# Side-chain changes in a minibinder against thioredoxin

An exposed tryptophan beside the active-site cysteine was the most distinctive residue of the site on the target, a thioredoxin from Bacillales. The starting binder had 66 residues, arranged as an opening loop and three helices. All structures and binding effects described here were computational predictions, not measurements.

Target sequence: MTNLNEWFDKGLTAEAYKDQMESHKENMVSVYEQFTLPEDETFFEKLKEQKLRAIVITEDWCGDAMMNNPVLLKLAERSGIDVRFILRDSNIELMDQYLTNGKSRAIPIFIFIDQNGKELAKWGPRAKKVQAFVDEARSNLPAKEDPAFKDGQQLMIKQLTAAYTEREDFWNEVYRELKDQLTMVKSAN

Starting binder sequence: QPLFFPLDDDDPDLLQEIQFLQRWFIDQARAAGASREEVARLYAALQEQLTLDDVRRAFEEFQRAR

Here is the predicted structure of the unmutated complex.
């Protein structure tokens, strides 16, 4: 086991992560370009003073990561948060310390650390509003035995992808949840 | 190595595990020397399979056809 400083140092920069992406790259860039940070100057300046760092557990095949990572990146750029990306599938030792509901390797997971590598907060994999949308979409699927099930799932995946790349209210909800998590943190130094 | 846990069909994280398994099988095909055309066919076949069992069956069919 390594401490979070070592995981941070192993991580990819945002540019290096983007350069190695094979899926969702154009959509992630599109969300990044379209997302406008709320005007929140006092919050951003307080974050800057804390000199936070973030570790992101992620993979490019993940649609939630495609939407959530650019929201974090825009916040981090404005707030002086240094961000590194750890690929889930080749770093299971870290992933298994951040299981969702104690059982699933769901991503992305954002781990906020201070300069000493102490975890101050974590967030992921989905904002509550986004989770409710996903749950409703799944509830509308035909029964698993129904011949229409596969077509229903394919339509659901298209609906999720469209919503993730188009709905500014989803991006703003991710931001709001990140702000709630980060408003309460206190850096040790 | 298997990276998915037993999840209920209702688990909202099941879709991520399906997507992971799809990528994993693509990577296995590449490691086994599959051509770009074979990988494209496998990718298309896997994108139609949205259960863990169906993804596994599609990959097994691909291996037999090689």
């Amino acid at each position: 086991m390594t401490n979070l400083n070592e995981w941070f140092d192993k991580g990819l920069t945002a540019e290096a992560y983007k350069d190695q992406m094979e899926s969702h790259k154009e959509n992630m860039v599109s969300v990044y370009e379209q997302f406008t940070l709320p005007e929140d100057e006092t919050f951003f300046e307080k974050l800057k003073e804390q000199k936070l760092r973030a570790i992101v557990i992620t993979e490019d095949w993940c649609g939630d990561a495609m939407m959530n990572n650019p929201v974090l990146l825009k916040l981090a750029e404005r707030s002086g948060i240094d961000v590194r990306f750890i690929l889930r599938d080749s770093n299971i030792e870290l992933m298994d310390q951040y299981l969702t509901n104690g059982k699933s390797r769901a991503i992305p997971i954002f781990i906020f650390i201070d300069q000493n590598g102490k975890e101050l907060a974590k967030w992921g994999p989905r904002a509550k509003k986004v989770q409710a949308f996903v749950d409703e979409a799944r509830s509308n699927l035909p029964a698993k035995e129904d011949p229409a099930f596969k077509d229903g799932q394919q339509l659901m995946i298209k609906q999720l992808t469209a919503a993730y790349t188009e709905r500014e209210d989803f991006w703003n909800e991710v931001y709001r949840e990140l702000k709630d998590q980060l408003t309460m943190v206190k850096s040790a130094n | 190595q298997p990276l998915f846990f037993p999840l209920d069909d209702d688990d909202p994280d099941l879709l991520q595990e399906i997507q992971f398994l799809q990528r994993w099988f693509i990577d296995q095909a590449r490691a086994a020397g599959a051509s770009r055309e074979e990988v494209a066919r496998l990718y298309a076949a896997l994108q139609e399979q949205l259960t863990l069992d169906d993804v596994r069956r599609a990959f097994e069919e691909f291996q037999r056809a090689r």

Each candidate was made from, and compared with, the best binder so far, called the working design. All changes were in the binder.

## Helix 1 and the loop leading into it

The first candidate changed R to V at position 23. In helix 1, this arginine had formed a salt bridge with target D60, hydrogen-bonded to target S23 and rested against target W61. The result was a loss of predicted affinity. No reliable bound arrangement emerged, but a short, uncharged valine presumably could not replace either polar interaction.

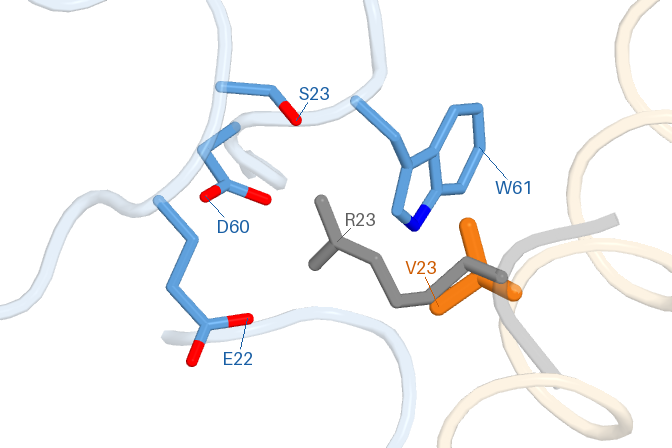
R to V at position 23, overlaid on the earlier pose, with the old side chain gray, the new one orange and target E22, S23, D60 and W61 blue. Here and below, any dashes link polar atoms that lie close in one sampled model; a bond that most other predictions lack is treated as absent in the text.

The next candidate combined P to G at position 12 with R to G at position 23. The loop proline had touched target Q131 and made a backbone hydrogen bond to target R126, while the arginine had engaged target S23, D60 and W61. For this pair, predicted binding ended up worse. The complex could not be modelled with confidence. Lost contacts and a more flexible backbone were both plausible causes, and the two changes could not be separated.

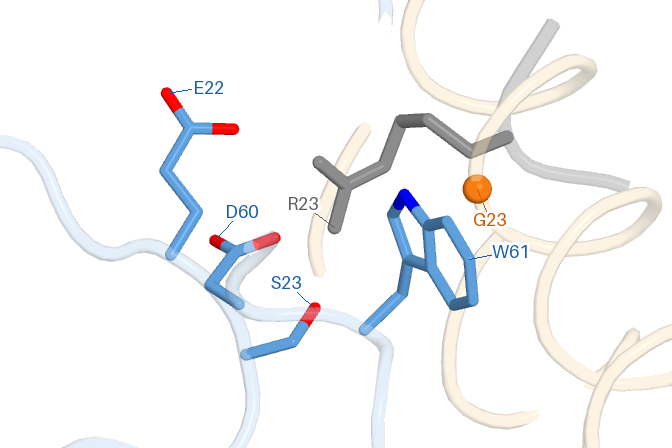
R to G at position 23, with target E22, S23, D60 and W61.

D to P at position 13 replaced a loop aspartate that had paired with target R126, hydrogen-bonded to target S104 and touched target A106. When binding was computed, the change hurt it. The binder's placement was uncertain. Proline lacks a charge and restricts the backbone, either of which may have mattered just before helix 1.

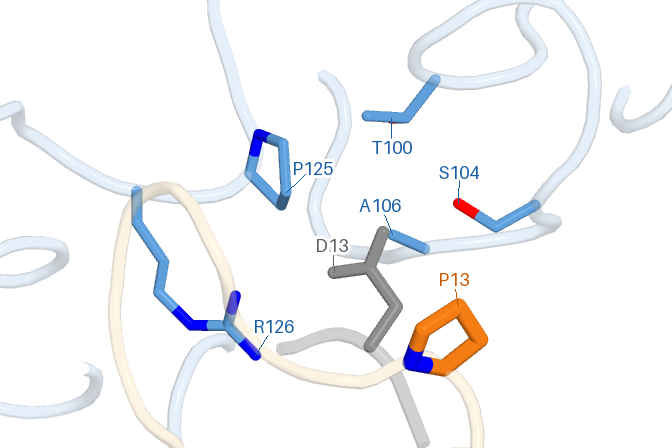
D to P at position 13, overlaid on the earlier pose, with target T100, S104, A106, P125 and R126.

Q to W at position 16 came with R to D at position 23. The glutamine had lain against target C62 and A106 and hydrogen-bonded to target D64 and the backbone of target I107; the arginine had bridged to target D60. With both changes in place, the binder was predicted to underperform the working design. No dependable pose was obtained. Tryptophan may have been too bulky, and aspartate may have repelled target D60, but neither was tested alone.

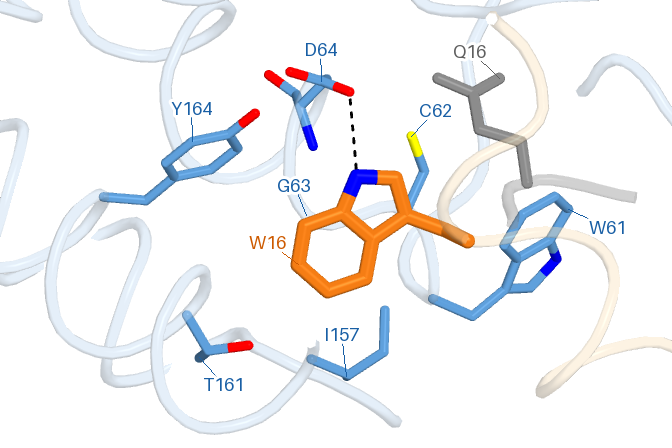
Q to W at position 16, with target W61, C62, G63, D64, I157, T161 and Y164.

R to F at position 23 put an aromatic ring where arginine had met target S23, D60 and W61. This candidate's affinity was estimated to be far lower than that of the working design. Its contacts could not be assigned reliably. Any stacking on target W61 apparently could not make up for the missing charge and hydrogen bond.

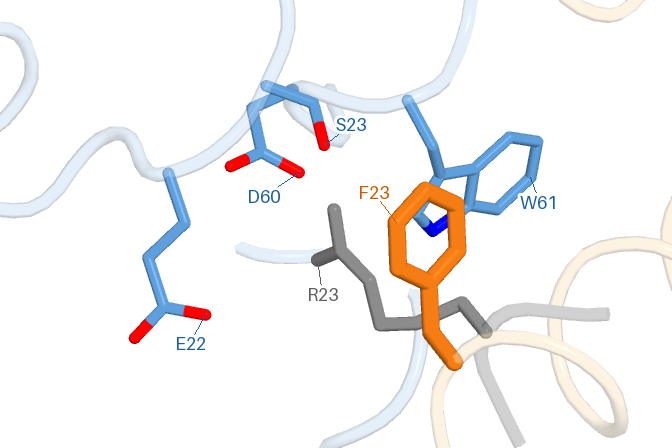
R to F at position 23, with target E22, S23, D60 and W61.

## The N-terminal segment

F to P at position 4 replaced a loop residue that had made no lasting contact with the target. The change greatly improved predicted affinity, and this candidate became the working design. The proline only grazed target D89 and I92, but neighbouring binder F5 gained contact with target R88 and I92 while leaving target K103. Backbone hydrogen bonds from binder L3 to target R105 and binder D9 to target R138 disappeared. Proline may have stiffened the loop in a shape that seated binder F5 better.

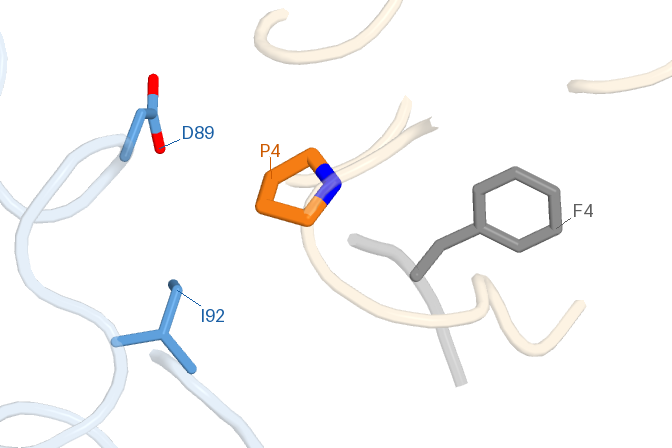
F to P at position 4, with the old binder overlaid on the new pose beside target D89 and I92.

## Helix 1 around the target's tryptophan

F to Y at position 20 added a hydroxyl to a ring that had sat against target W61 and D89. The outcome was a large loss of predicted affinity. Without a trustworthy pose the cause remained unclear, although the site may have had no room for the hydroxyl, or buried it without a partner.

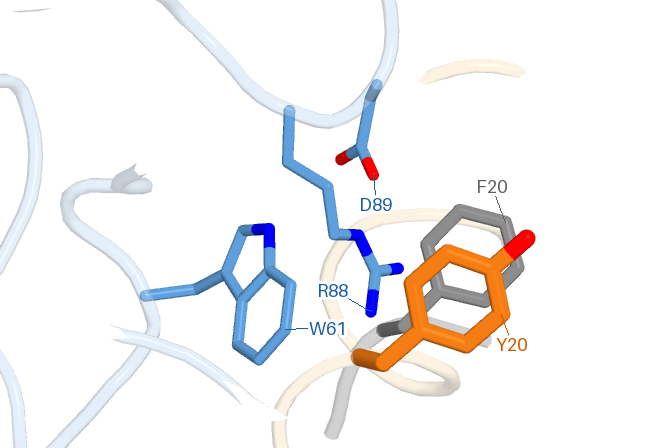
F to Y at position 20, with target W61, R88 and D89.

Q to F at position 19 replaced a glutamine that had leaned on target W61. This candidate ended up binding better in the prediction, and the change was carried forward. The phenylalanine touched both W61 and I157 of the target, probably giving these hydrophobic side chains a better partner than a polar amide. Elsewhere, binder Q16 traded target C62 and D64 for a hydrogen bond to the backbone of target R105, and target K150 exchanged its salt bridge with binder D54 for a backbone hydrogen bond from binder E48.

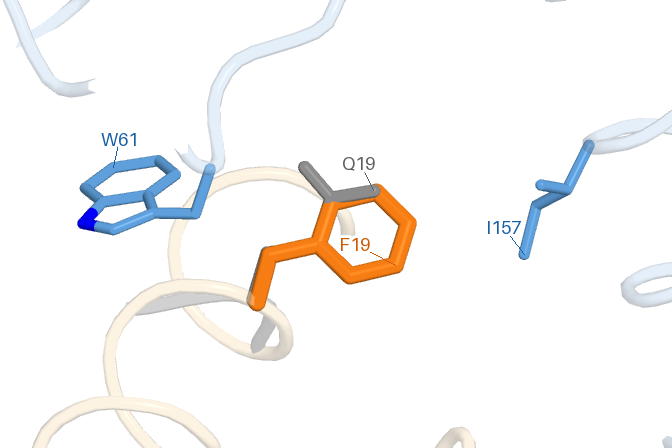
Q to F at position 19, with target W61 and I157.

Q to I at position 16 removed an amide that by then touched target W61 and hydrogen-bonded to the backbone of target R105 and I107. Evaluation showed that it hurt predicted binding badly. The binder could not be placed confidently. Isoleucine's side chain cannot form hydrogen bonds, so it probably left those backbone groups unsatisfied.

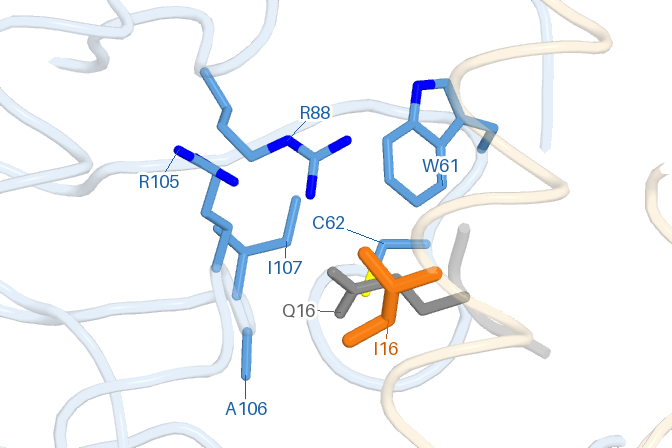
Q to I at position 16, overlaid on the earlier pose, with target W61, C62, R88, R105, A106 and I107.

I to T at position 18 altered a residue that had only brushed target Q153. With threonine in place, the binder was predicted to roughly match the working design, which was retained. The threonine made no persistent target contact. Some contacts shifted elsewhere, but the position itself seemed peripheral.

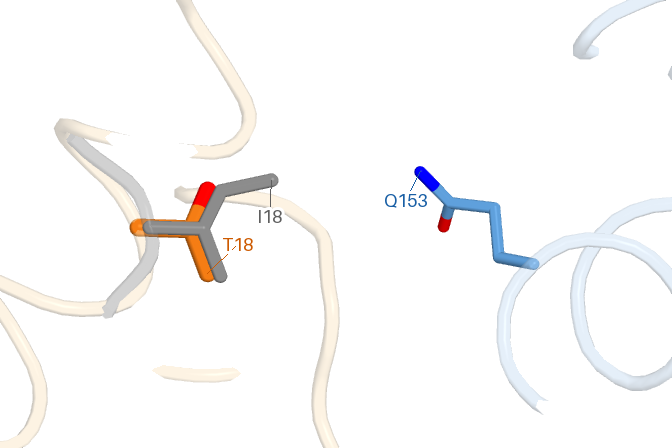
I to T at position 18, with target Q153.

P to Y at position 12 was paired with L to F at position 15. The proline's backbone had hydrogen-bonded to target R138, and the leucine had touched target I157. Affinity was estimated to be lower than that of the working design. Tyrosine kept the backbone bond, while phenylalanine met target R138, Q153 and M156 instead of I157. Binder L50 also left target I157, and binder Q16 lost its bond to target R105. The larger rings may have disturbed the fit, but neither could be blamed individually.

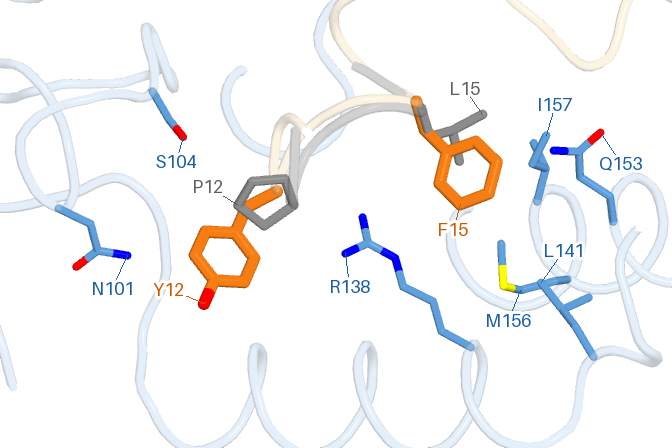
L to F at position 15 and P to Y at position 12, with target N101, S104, R138, L141, Q153, M156 and I157.

R to Y at position 23 again replaced the partner of target S23, D60 and W61. The change weakened predicted affinity. Tyrosine preserved the hydrogen bond to target S23 and contact with target W61, but the salt bridge was gone, and binder F19 lost touch with that tryptophan. As with the earlier substitutions here, the missing positive charge was a likely cause.

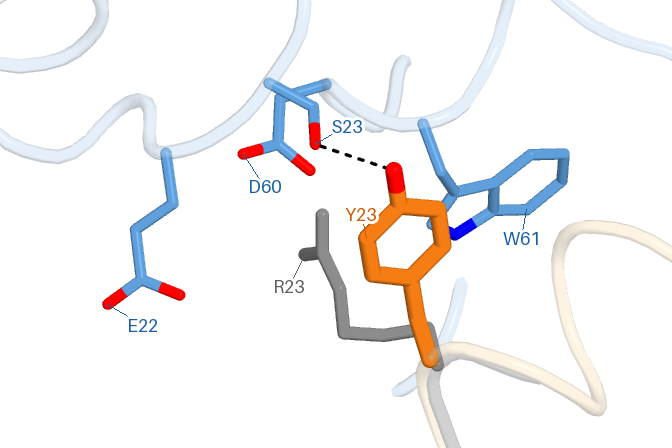
R to Y at position 23, with target E22, S23, D60 and W61.

## Helix 2 and the acidic loop

E to A at position 37 shortened a helix 2 residue that had no stable target partner. The result was near parity in predicted affinity, and the change was not kept. Alanine likewise made no regular contact, consistent with a position outside the interface.

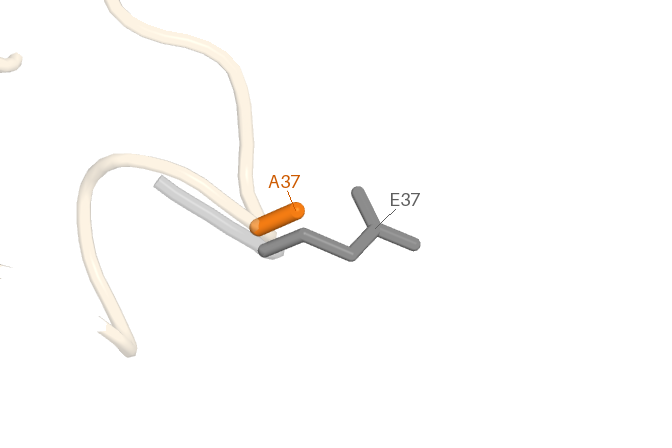
E to A at position 37, with no target residue near enough to draw.

D to E at position 13 accompanied Y to R at position 43. In the working design, the aspartate had only skimmed target S104, A106, R126 and R138, and the helix 2 tyrosine had made no sustained contact. For this combination, modelled binding came out better, and both changes were carried forward. Glutamate settled against target S104 and A106 and formed salt bridges with target R126 and R138, whereas binder R43 scarcely reached target E22. The longer acid offered the more evident explanation, although no candidate isolated it.

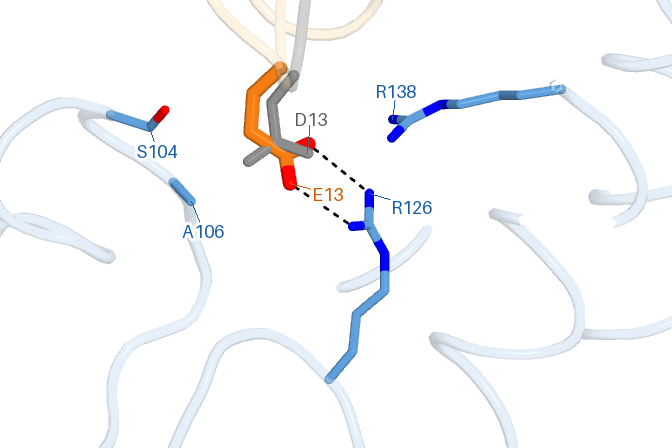
D to E at position 13, with target S104, A106, R126 and R138.

## The charged residues of helix 1

R to L at position 23 substituted a hydrophobic side chain for the one contacting target S23, D60 and W61. Binding was modelled, and the change hurt it severely. The binder adopted a different pose, with the leucine against target Q154, I157 and K158. This suggested that the arginine had helped to orient the helix.

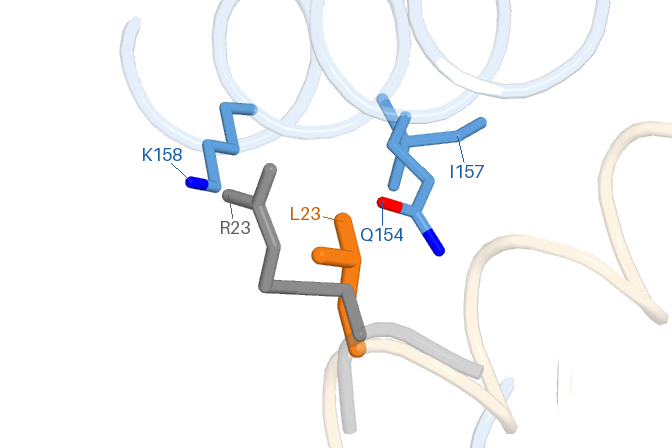
R to L at position 23, with the old binder overlaid on the new pose beside target Q154, I157 and K158.

E to Y at position 17 replaced a glutamate that had formed a salt bridge with target R88. With tyrosine there, the binder was expected to fall far short of the working design. The ring found no steady partner. Binder F5 lost target R88, binder P12 lost target K103 and binder E13 lost its bridge to target R138, although binder R23 gained one to target E22. The original charge pair may therefore have also steadied the adjoining loop.

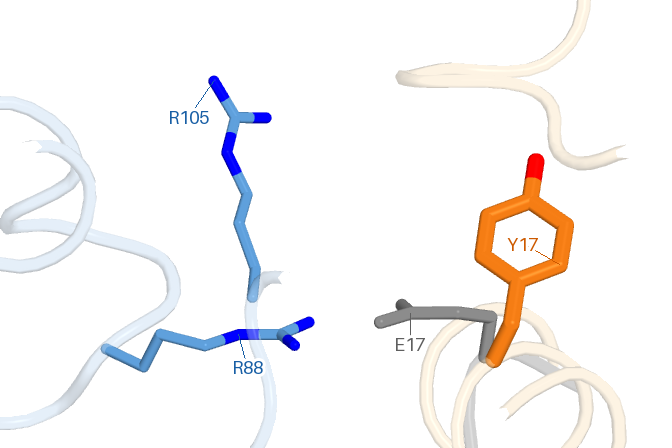
E to Y at position 17, with target R88 and R105.

## The loop between helices 2 and 3

L to D at position 50 replaced a leucine that had rested on target Q153, Q154 and I157. Affinity was estimated to be close to that of the working design, which stayed unchanged. Aspartate gave up target I157 but touched target K150 and hydrogen-bonded to both target glutamines. These polar contacts plausibly offset the lost hydrophobic one.

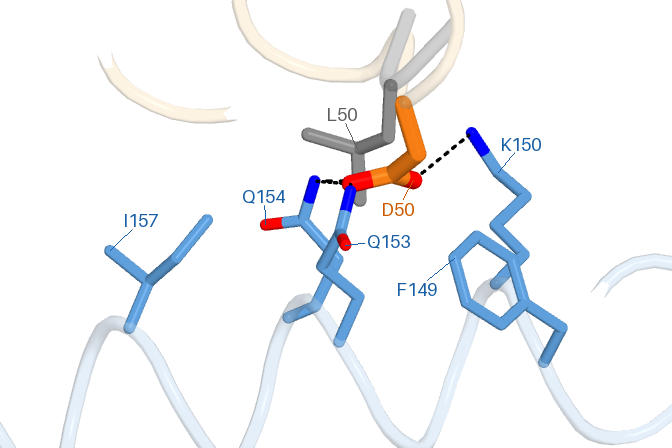
L to D at position 50, with target F149, K150, Q153, Q154 and I157.

## The whole interface

The best design carried F to P at position 4, D to E at position 13, Q to F at position 19 and Y to R at position 43. It was predicted to bind far better than the starting binder, and its interface was modelled with confidence.

Final binder sequence: QPLPFPLDDDDPELLQEIFFLQRWFIDQARAAGASREEVARLRAALQEQLTLDDVRRAFEEFQRAR

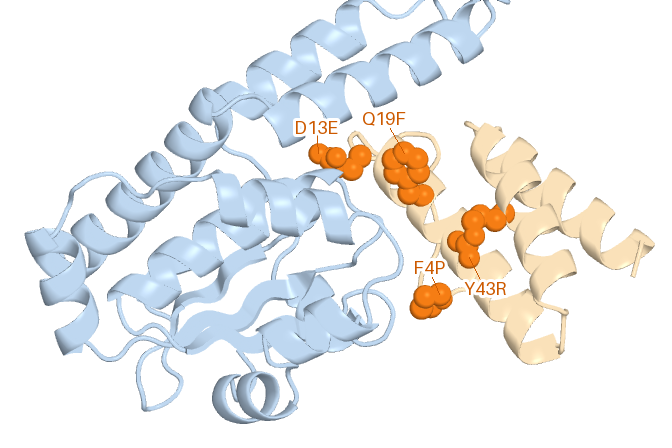
The final complex, with the target pale blue, the binder pale orange and side chains that differ from the start as orange spheres.

The predictions favored a helix that surrounded target W61 with binder Q16, F19, F20 and R23. Phenylalanine suited positions 19 and 20, while position 16 called for a side chain able to hydrogen-bond to the target backbone. Complementary charges flanked this core: binder R23 faced target D60, binder E17 faced target R88, and binder E13, tested only in a pair, reached target R126 and R138. Proline was favored at position 4, probably for the way it presented binder F5.

The predictions disfavored every replacement tried for binder R23, as well as proline at position 13, isoleucine at 16, tyrosine at 17 or 20, and the paired aromatic residues at 12 and 15. Binder positions 18, 37 and 50 each tolerated the one substitution tested and appeared to offer the most freedom.